An antibody Fv against Lactobacillus acyl carrier protein

The starting design is an antibody Fv whose heavy chain (HC) and light chain (LC) both rest on the target, an acyl carrier protein from Lactobacillus. All structures and binding outcomes here are computed predictions, and none comes from an experiment.

Target: MKDKLIEILKENLEIDDDTLRTINSKTILFGPLTETGFDSIDAMAYIAGLRREFNIPNDQNITLDNIISIEATTNWLKEKKYAI

Starting design: VH: EVQLVESGGGLVQPGGSLRLSCAASGFTFSRNMIHWVRQAPGKGLEWVASISLKYGITYYADSVKGRFTISADTSKNTAYLQMNSLRAEDTAVYYCARSNSFFMLYWGQGTLVTVSS VL: DIQMTQSPSSLSASVGDRVTITCRASQRDEDLDVFAWYQQKPGKAPKLLIYSATKLQSGVPSRFSGSRSGTDFTLTISSLQPEDFATYYCQQFDLDSGNTFGQGTKVEIK

Structure prediction before any mutation:
Amino acid sequence: MKDKLIEILKENLEIDDDTLRTINSKTILFGPLTETGFDSIDAMAYIAGLRREFNIPNDQNITLDNIISIEATTNWLKEKKYAI
Amino acid sequence: EVQLVESGGGLVQPGGSLRLSCAASGFTFSRNMIHWVRQAPGKGLEWVASISLKYGITYYADSVKGRFTISADTSKNTAYLQMNSLRAEDTAVYYCARSNSFFMLYWGQGTLVTVSS
Amino acid sequence: DIQMTQSPSSLSASVGDRVTITCRASQRDEDLDVFAWYQQKPGKAPKLLIYSATKLQSGVPSRFSGSRSGTDFTLTISSLQPEDFATYYCQQFDLDSGNTFGQGTKVEIK
């Protein structure tokens, strides 16, 4: 799951290799100021990537809490039955 | 230390133009969102414009669309607000603000624009 | 587009009081829940207090909290302090319509 979510980040966001190497399962991905430097446009791109990869319907809202880290995203996808 | 300094405010006649600058230091400018927010004397906050420096995507309030242009020069760590066709209701203190997001984290101290005959 | 109705417009309270400020959005749950609270003291720029409706910004005292019920957003100060004299603004962002601030709530210390 972690490697799949990192691939989604890589495919949908413009990320340099140094930033990519810093991301672990608990890294805070989005917020007013984060180590990743991702902005809210990046967050929307990540959400779009998640919707495509896991077939998440457009009427399912995806909040900051759901995606704030790889761990949070993984737990949310499993809770909602979009992933195993 | 993160600092934002607005400049370029002043007195201008209705129909005139003015360019505001927001000079930034203490952070990597190209990975940020920059916002302009104004406050008329004795009034509340009103968002004006935003730019994602990473993507070059711009957003404008309806009240300023077609008249104002937000831009940035990353080589100078400076964002700009070009204001054309100014009206009396554009009179305000103009703040710039910065963050990775639409949550406006760091703010400058503002520059006053007065539109008056 | 989004309209933000903030209430009350002003209030007076004593040090130690619990203060509640409410903001109602006219529409729409969006992804990311881009909703925030700001504090502004006279002659100063605004300061971010709460982001994503409920999350406390670093360095903000824990007496500040945010909550959400549907389109109703609440800022609570659990025990008002003298330095909390300020005007408070809510803010929502929608990708289609942009940013909207509430009209502000002036908190005065008795």

Numbering is sequential along each chain, and residues without HC or LC belong to the target. CDR-H2 faces the acidic E14, D39 and D42, along with neighbouring I41. CDR-H3 follows the loop from P32 to G37. CDR-L1 lies against the helix bearing M44, I47 and R51 and hydrogen bonds to the backbone of I62, while CDR-L2 meets L64 and D65.

1. Q: The first step is HC S99->T, at a CDR-H3 serine resting against P32. Is predicted binding diminished? A: Yes, diminished, so the serine stays. Threonine makes no lasting contact, and neighbouring HC N100 loses L33 and its hydrogen bonds to P32 and T34. The added methyl probably nudges the loop out of position.

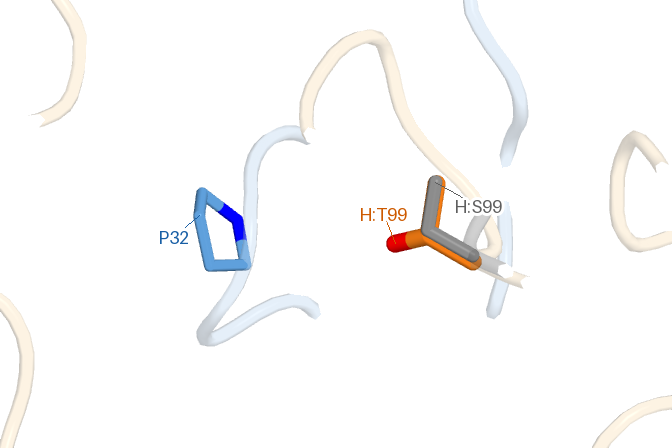
HC S99->T beside P32, with the old side chain gray, the new one orange and target residues blue. Dashes in these pictures mark polar contacts in a single prediction; the text goes by what most predictions agree on, which may be fewer bonds.

2. Q: LC D29->N changes a CDR-L1 aspartate that only grazes N61. Is predicted affinity enhanced over the starting design? A: Yes, enhanced, and this becomes the best design so far. The backbone of LC N29 hydrogen bonds to N61, that of HC F102 bonds to S40, and HC F103 reaches G31. Shedding a negative charge may help this acidic loop settle against the target.

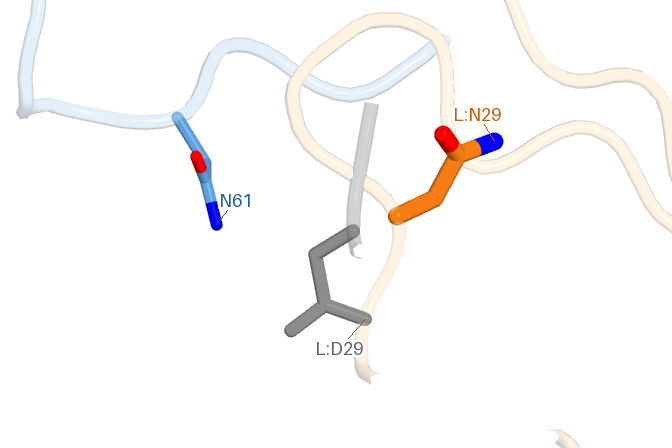
LC D29->N beside target N61.

3. Q: HC M104->F + LC D94->E alters residues in CDR-H3 and CDR-L3 that have no stable contact with the target. Would you keep the variant or drop it? A: Either way; predicted binding hardly shifts, and the pair is not carried forward. Neither new side chain engages the target, and contacts gained and lost elsewhere seem to balance.

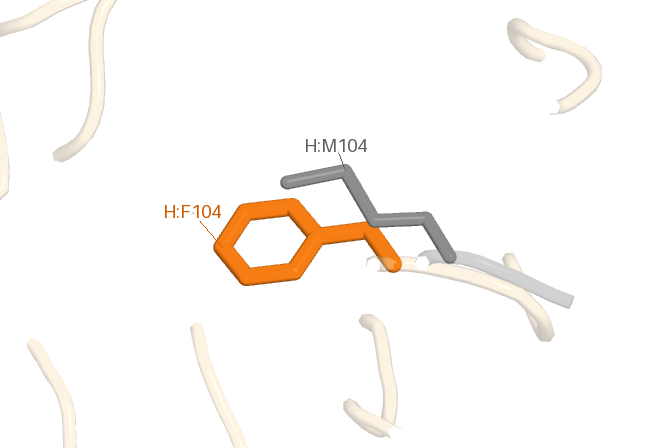
HC M104->F, with no target residue near enough to draw.

4. Q: HC S101 hydrogen bonds to the backbones of G31 and F38 and touches D39. LC D31 lies against I47, forms a salt bridge with R51 and bonds to the I62 backbone. How would HC S101->T + LC D31->V change the interaction? A: It is predicted to weaken it greatly, and both are dropped. No reliable bound structure emerges. Valine cannot make aspartate's polar bonds, and threonine may crowd a tight loop, but either could be responsible.

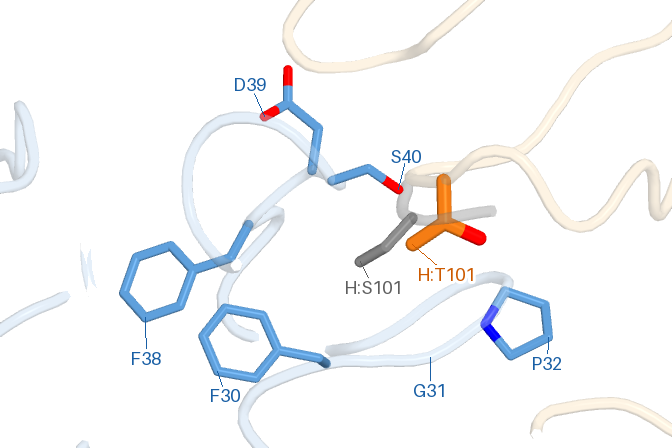
HC S101->T with target G31, P32, F38 and D39.

5. Q: HC N100->V replaces a CDR-H3 asparagine that touches L33 and G37 and hydrogen bonds to the backbones of P32 and T34. Is computed binding diminished? A: Yes, sharply, so asparagine stays. Valine leans on P32 and T34 but makes neither bond. This stretch of target backbone appears to need a polar partner.

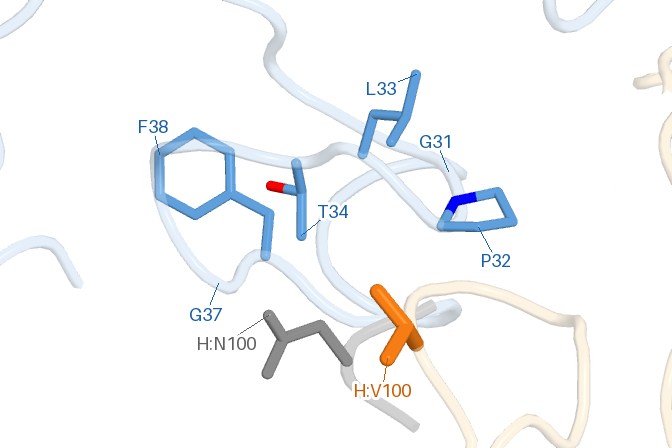
HC N100->V with target P32, L33, T34 and G37.

6. Q: HC Y55 in CDR-H2 contacts E14, D39, I41 and D42, hydrogen bonding to the last, while HC Y106 brushes L33. Does HC Y55->R + HC Y106->V enhance predicted affinity over the best design so far? A: No, it is diminished, and the pair is discarded. Arginine touches I41 and forms salt bridges with D39 and D42, but valine makes no lasting contact and HC K54 loses its bond to E14. Matching charges apparently does not repay the loss of the two rings.

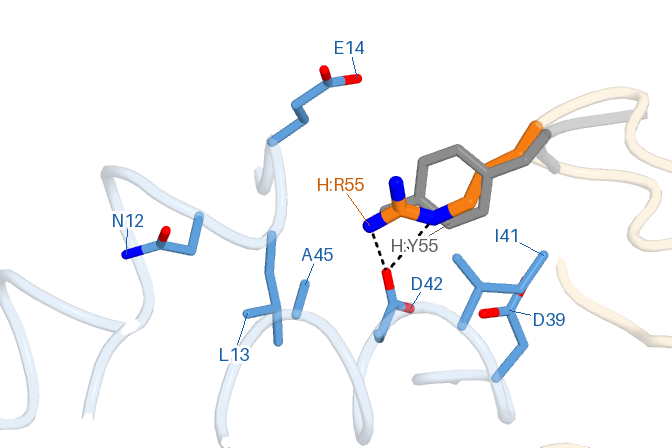
HC Y55->R with target E14, D39, I41 and D42.

7. Q: HC K54->R + HC Y55->P changes that same CDR-H2 tyrosine and the adjacent lysine, which bonds to the E14 backbone and pairs with the charge of D42. Would you keep it or drop it? A: Drop it; predicted binding suffers badly. The binder cannot be placed with any certainty, so there are no contacts to interpret, and this step cannot separate the mutations.

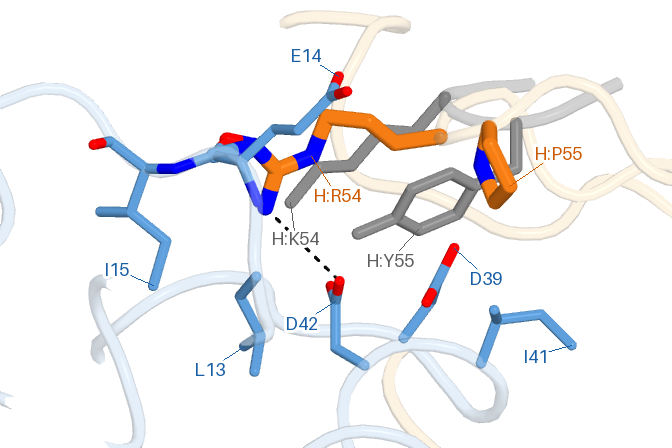
HC K54->R + HC Y55->P with target E14, D39, I41 and D42.

8. Q: HC F102 rests on S40 and A43, its backbone bonded to S40, while HC Y55 covers the acidic patch. How would HC Y55->L + HC F102->H change the interaction? A: It is expected to weaken it severely, so neither is kept. The modelled complex is too uncertain to read. Leucine lacks the hydroxyl for D42, and histidine is smaller and more polar than phenylalanine; both differences might matter.

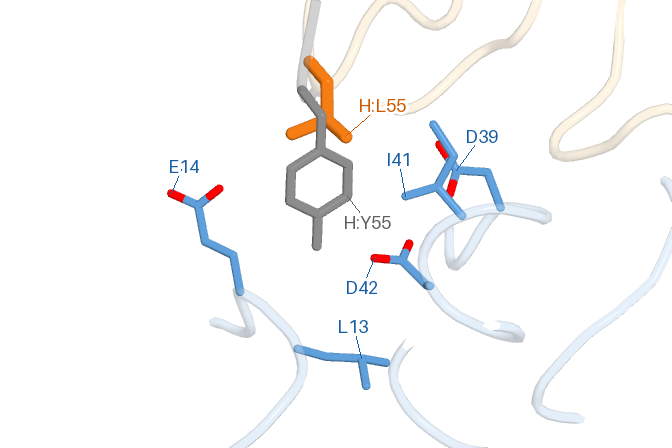
HC Y55->L with target E14, D39, I41 and D42.

9. Q: Now take HC Y55->P alone, at the tyrosine bonded to D42. Is predicted binding diminished? A: Yes, drastically, and tyrosine stays. Again no trustworthy arrangement appears. Proline removes the aromatic ring and may distort CDR-H2. It is enough to account for step 7, which leaves the effect of HC K54->R unknown.

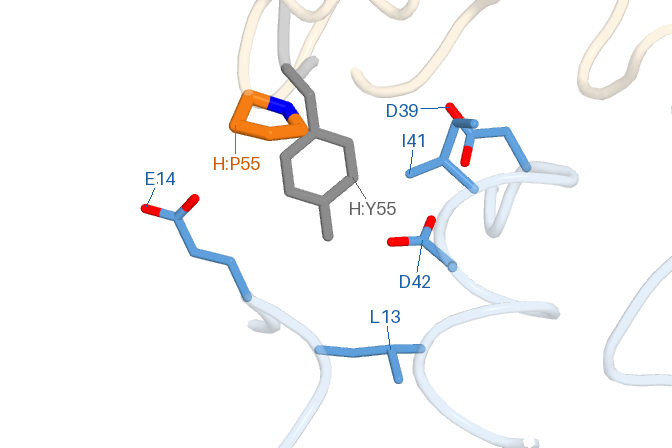
HC Y55->P with target E14, D39, I41 and D42.

10. Q: Consider HC N100->Q + LC E30->K + LC Q57->F + LC L95->Y. HC N100 bonds to P32 and T34, LC E30 skims N61 and I62, LC Q57 grazes P32, and LC L95 rests on M44. Is predicted affinity enhanced over the best design so far? A: Yes, enhanced, and all four are carried forward. HC Q100 keeps L33 and G37 and, though the P32 bond goes, bonds to both backbone and side chain of T34. LC K30 hydrogen bonds to N58 and N61, LC F57 covers P32, and LC Y95 stays on M44. LC L32 also gains a backbone bond with L64. Better hydrogen bonding and ring packing may both contribute, but no single mutation can take the credit.

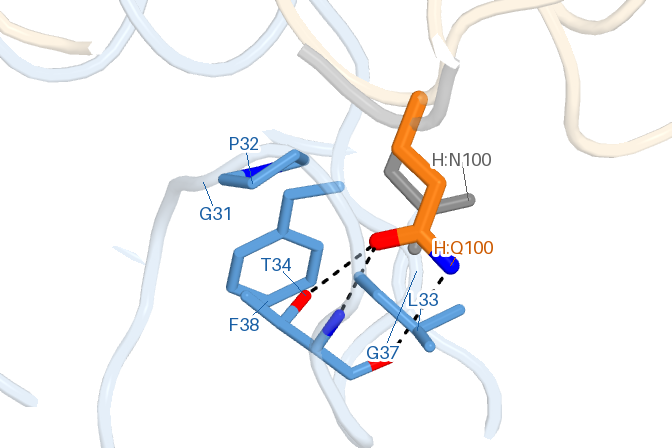
HC N100->Q with target P32, L33, T34 and G37.

11. Q: HC F103->Y adds a hydroxyl to a CDR-H3 ring lying against G31, P32 and L64. Would you keep it or drop it? A: Either way; computed binding is about the same, and the step 10 design stands. Tyrosine touches the same residues, and LC S52 gains a bond to D65. The ring seems to do the work here.

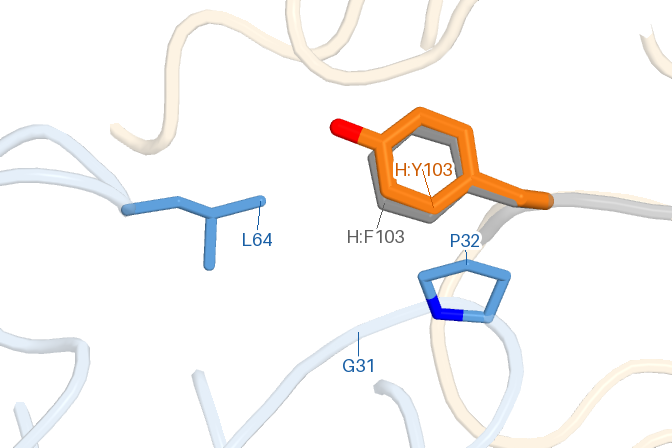
HC F103->Y with target G31, P32 and L64.

12. Q: HC K54 holds E14 and D42, and HC Q100 bonds to T34. How would HC K54->V + HC Q100->K change the interaction? A: It is predicted to weaken it greatly, so both are rejected. Valine still touches E14 but loses the hydrogen bond and the D42 salt bridge. HC K100 lies on P32 and T34 without bonding, much like the valine in step 5. Lost polar contacts at either site could explain the fall.

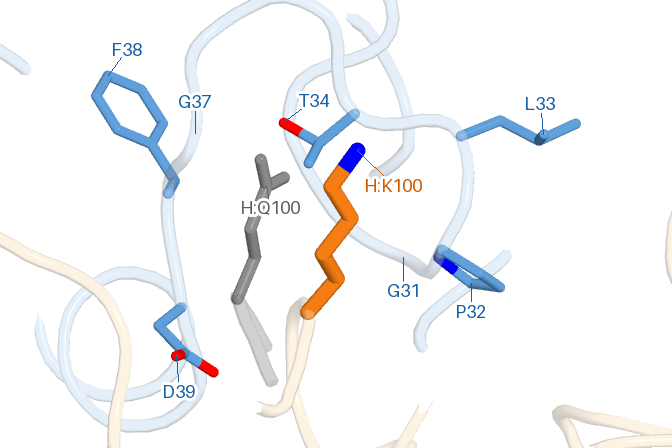
HC Q100->K with target P32, L33, T34 and G37.

13. Q: Take HC L105->Y + LC N29->Q + LC S52->D + LC Y95->S. In that order, the old residues touch L33, bond to N61, brush L64 and D65, and rest on M44. Is predicted binding diminished? A: Yes, heavily, and none is kept. HC Y105 spans P32 and L33, and LC Q29 retains the backbone bond. LC D52 meets L64 but brings its negative charge near D65, while LC S95 scarcely reaches M44. Repulsion, lost packing and the bulkier HC Y105 are all plausible causes.

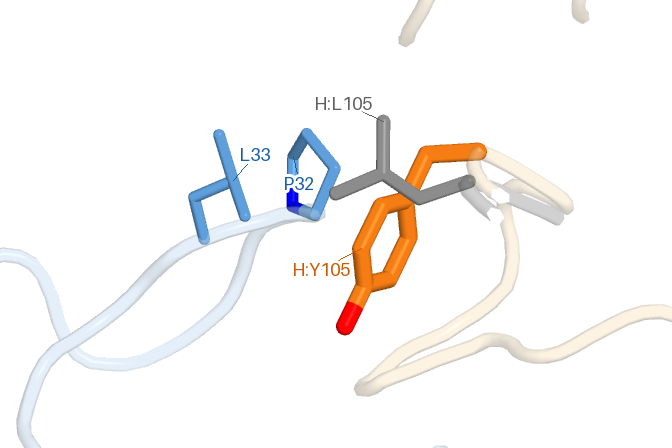
HC L105->Y with target P32 and L33.

14. Q: HC S52 bonds to D39, HC Y55 to D42 and E14, and LC D31 to R51 and I62, while LC S52 skims L64 and D65. Does HC S52->T + HC Y55->L + LC D31->N + LC S52->D enhance predicted affinity over the best design so far? A: No, it is greatly diminished, and the set is dropped. HC T52 lies on I41, HC L55 only grazes it, and LC N31 shifts to M44, with none of the old bonds. LC D52 again approaches D65, and HC K54 loses its salt bridge. The damage is probably shared among several sites.

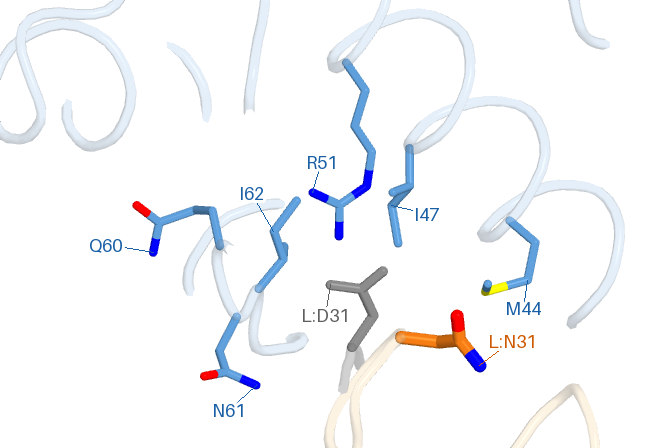
LC D31->N with target M44, I47, R51 and I62.

15. Q: HC L105->F enlarges the CDR-H3 leucine that sits against L33. Would you keep it or drop it? A: Drop it; modelled binding suffers greatly. Phenylalanine reaches both P32 and L33, and HC S101 gains contacts, while HC Y55 loses its bond to E14 and LC L32 its bond to L64. These changes do not clearly explain so large a loss. A ring here may shift the whole binder, which would also fit step 13.

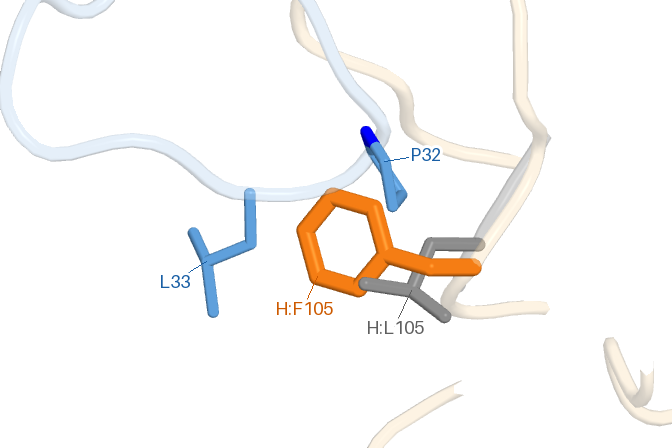
HC L105->F with target P32 and L33.

16. Q: HC F103 touches G31, P32 and L64, while LC S97 in CDR-L3 has no lasting contact. How would HC F103->Y + LC S97->G change the interaction? A: It is predicted to strengthen it, and both are kept. Tyrosine stays on G31 and P32, and glycine just brushes M44. HC S101 trades a bond to G31 for bonds to the backbones of F38 and D39, and LC N29 releases N61. Since the tyrosine alone changes little in step 11, the glycine or the combination appears responsible, perhaps by giving CDR-H3 room to settle.

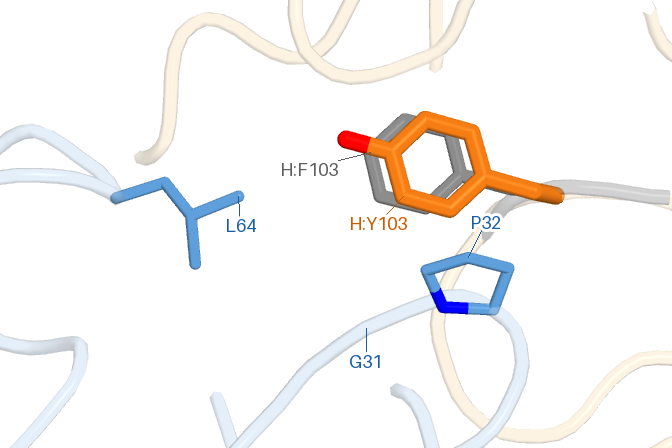
HC F103->Y with target G31, P32 and L64.

The best design overall comes from step 16. It carries HC N100->Q + HC F103->Y + LC D29->N + LC E30->K + LC Q57->F + LC L95->Y + LC S97->G. Its predicted binding is far better than that of the starting design, and its interface is modelled with confidence.

Final design: VH: EVQLVESGGGLVQPGGSLRLSCAASGFTFSRNMIHWVRQAPGKGLEWVASISLKYGITYYADSVKGRFTISADTSKNTAYLQMNSLRAEDTAVYYCARSQSFYMLYWGQGTLVTVSS VL: DIQMTQSPSSLSASVGDRVTITCRASQRNKDLDVFAWYQQKPGKAPKLLIYSATKLFSGVPSRFSGSRSGTDFTLTISSLQPEDFATYYCQQFDYDGGNTFGQGTKVEIK

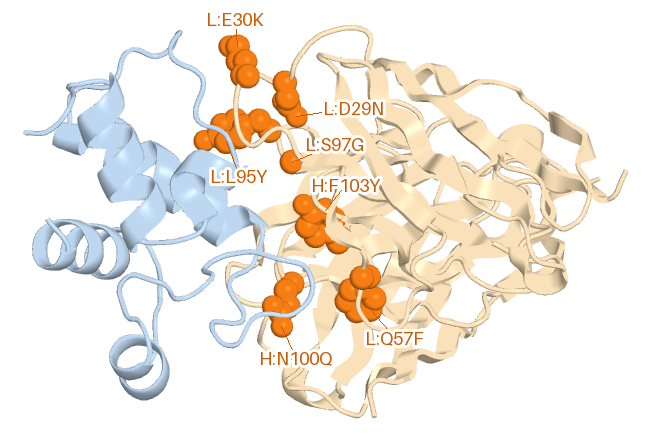
The final complex, with the target pale blue, the binder pale orange and side chains that differ from the start as orange spheres.

What does this target want from a binder? At the acidic patch of E14, D39 and D42, the predictions favor a small hydroxyl at HC 52, lysine at HC 54 and, most clearly, tyrosine at HC 55. Along G31 to S40, they favor serines at HC 99 and HC 101, an amide at HC 100 that can bond to T34, aromatic rings at HC 102 and HC 103, and leucine at HC 105. In CDR-L1, they favor keeping LC D31 for R51 and LC L32 for I47 and L64, while shedding the acids at LC 29 and LC 30. Rings at LC 57 and LC 95 cover P32 and M44, and glycine suits LC 97. Many of these preferences rest on grouped mutations, and that for LC L32 on contacts alone.

The predictions argue against proline at HC 55, valine at HC 100, extra bulk at HC 99 or HC 105 and, less certainly, an acid at LC 52 beside D65. Overall, they favor preserving hydrogen bonds to the target's exposed backbone over simply adding charge pairs or larger side chains.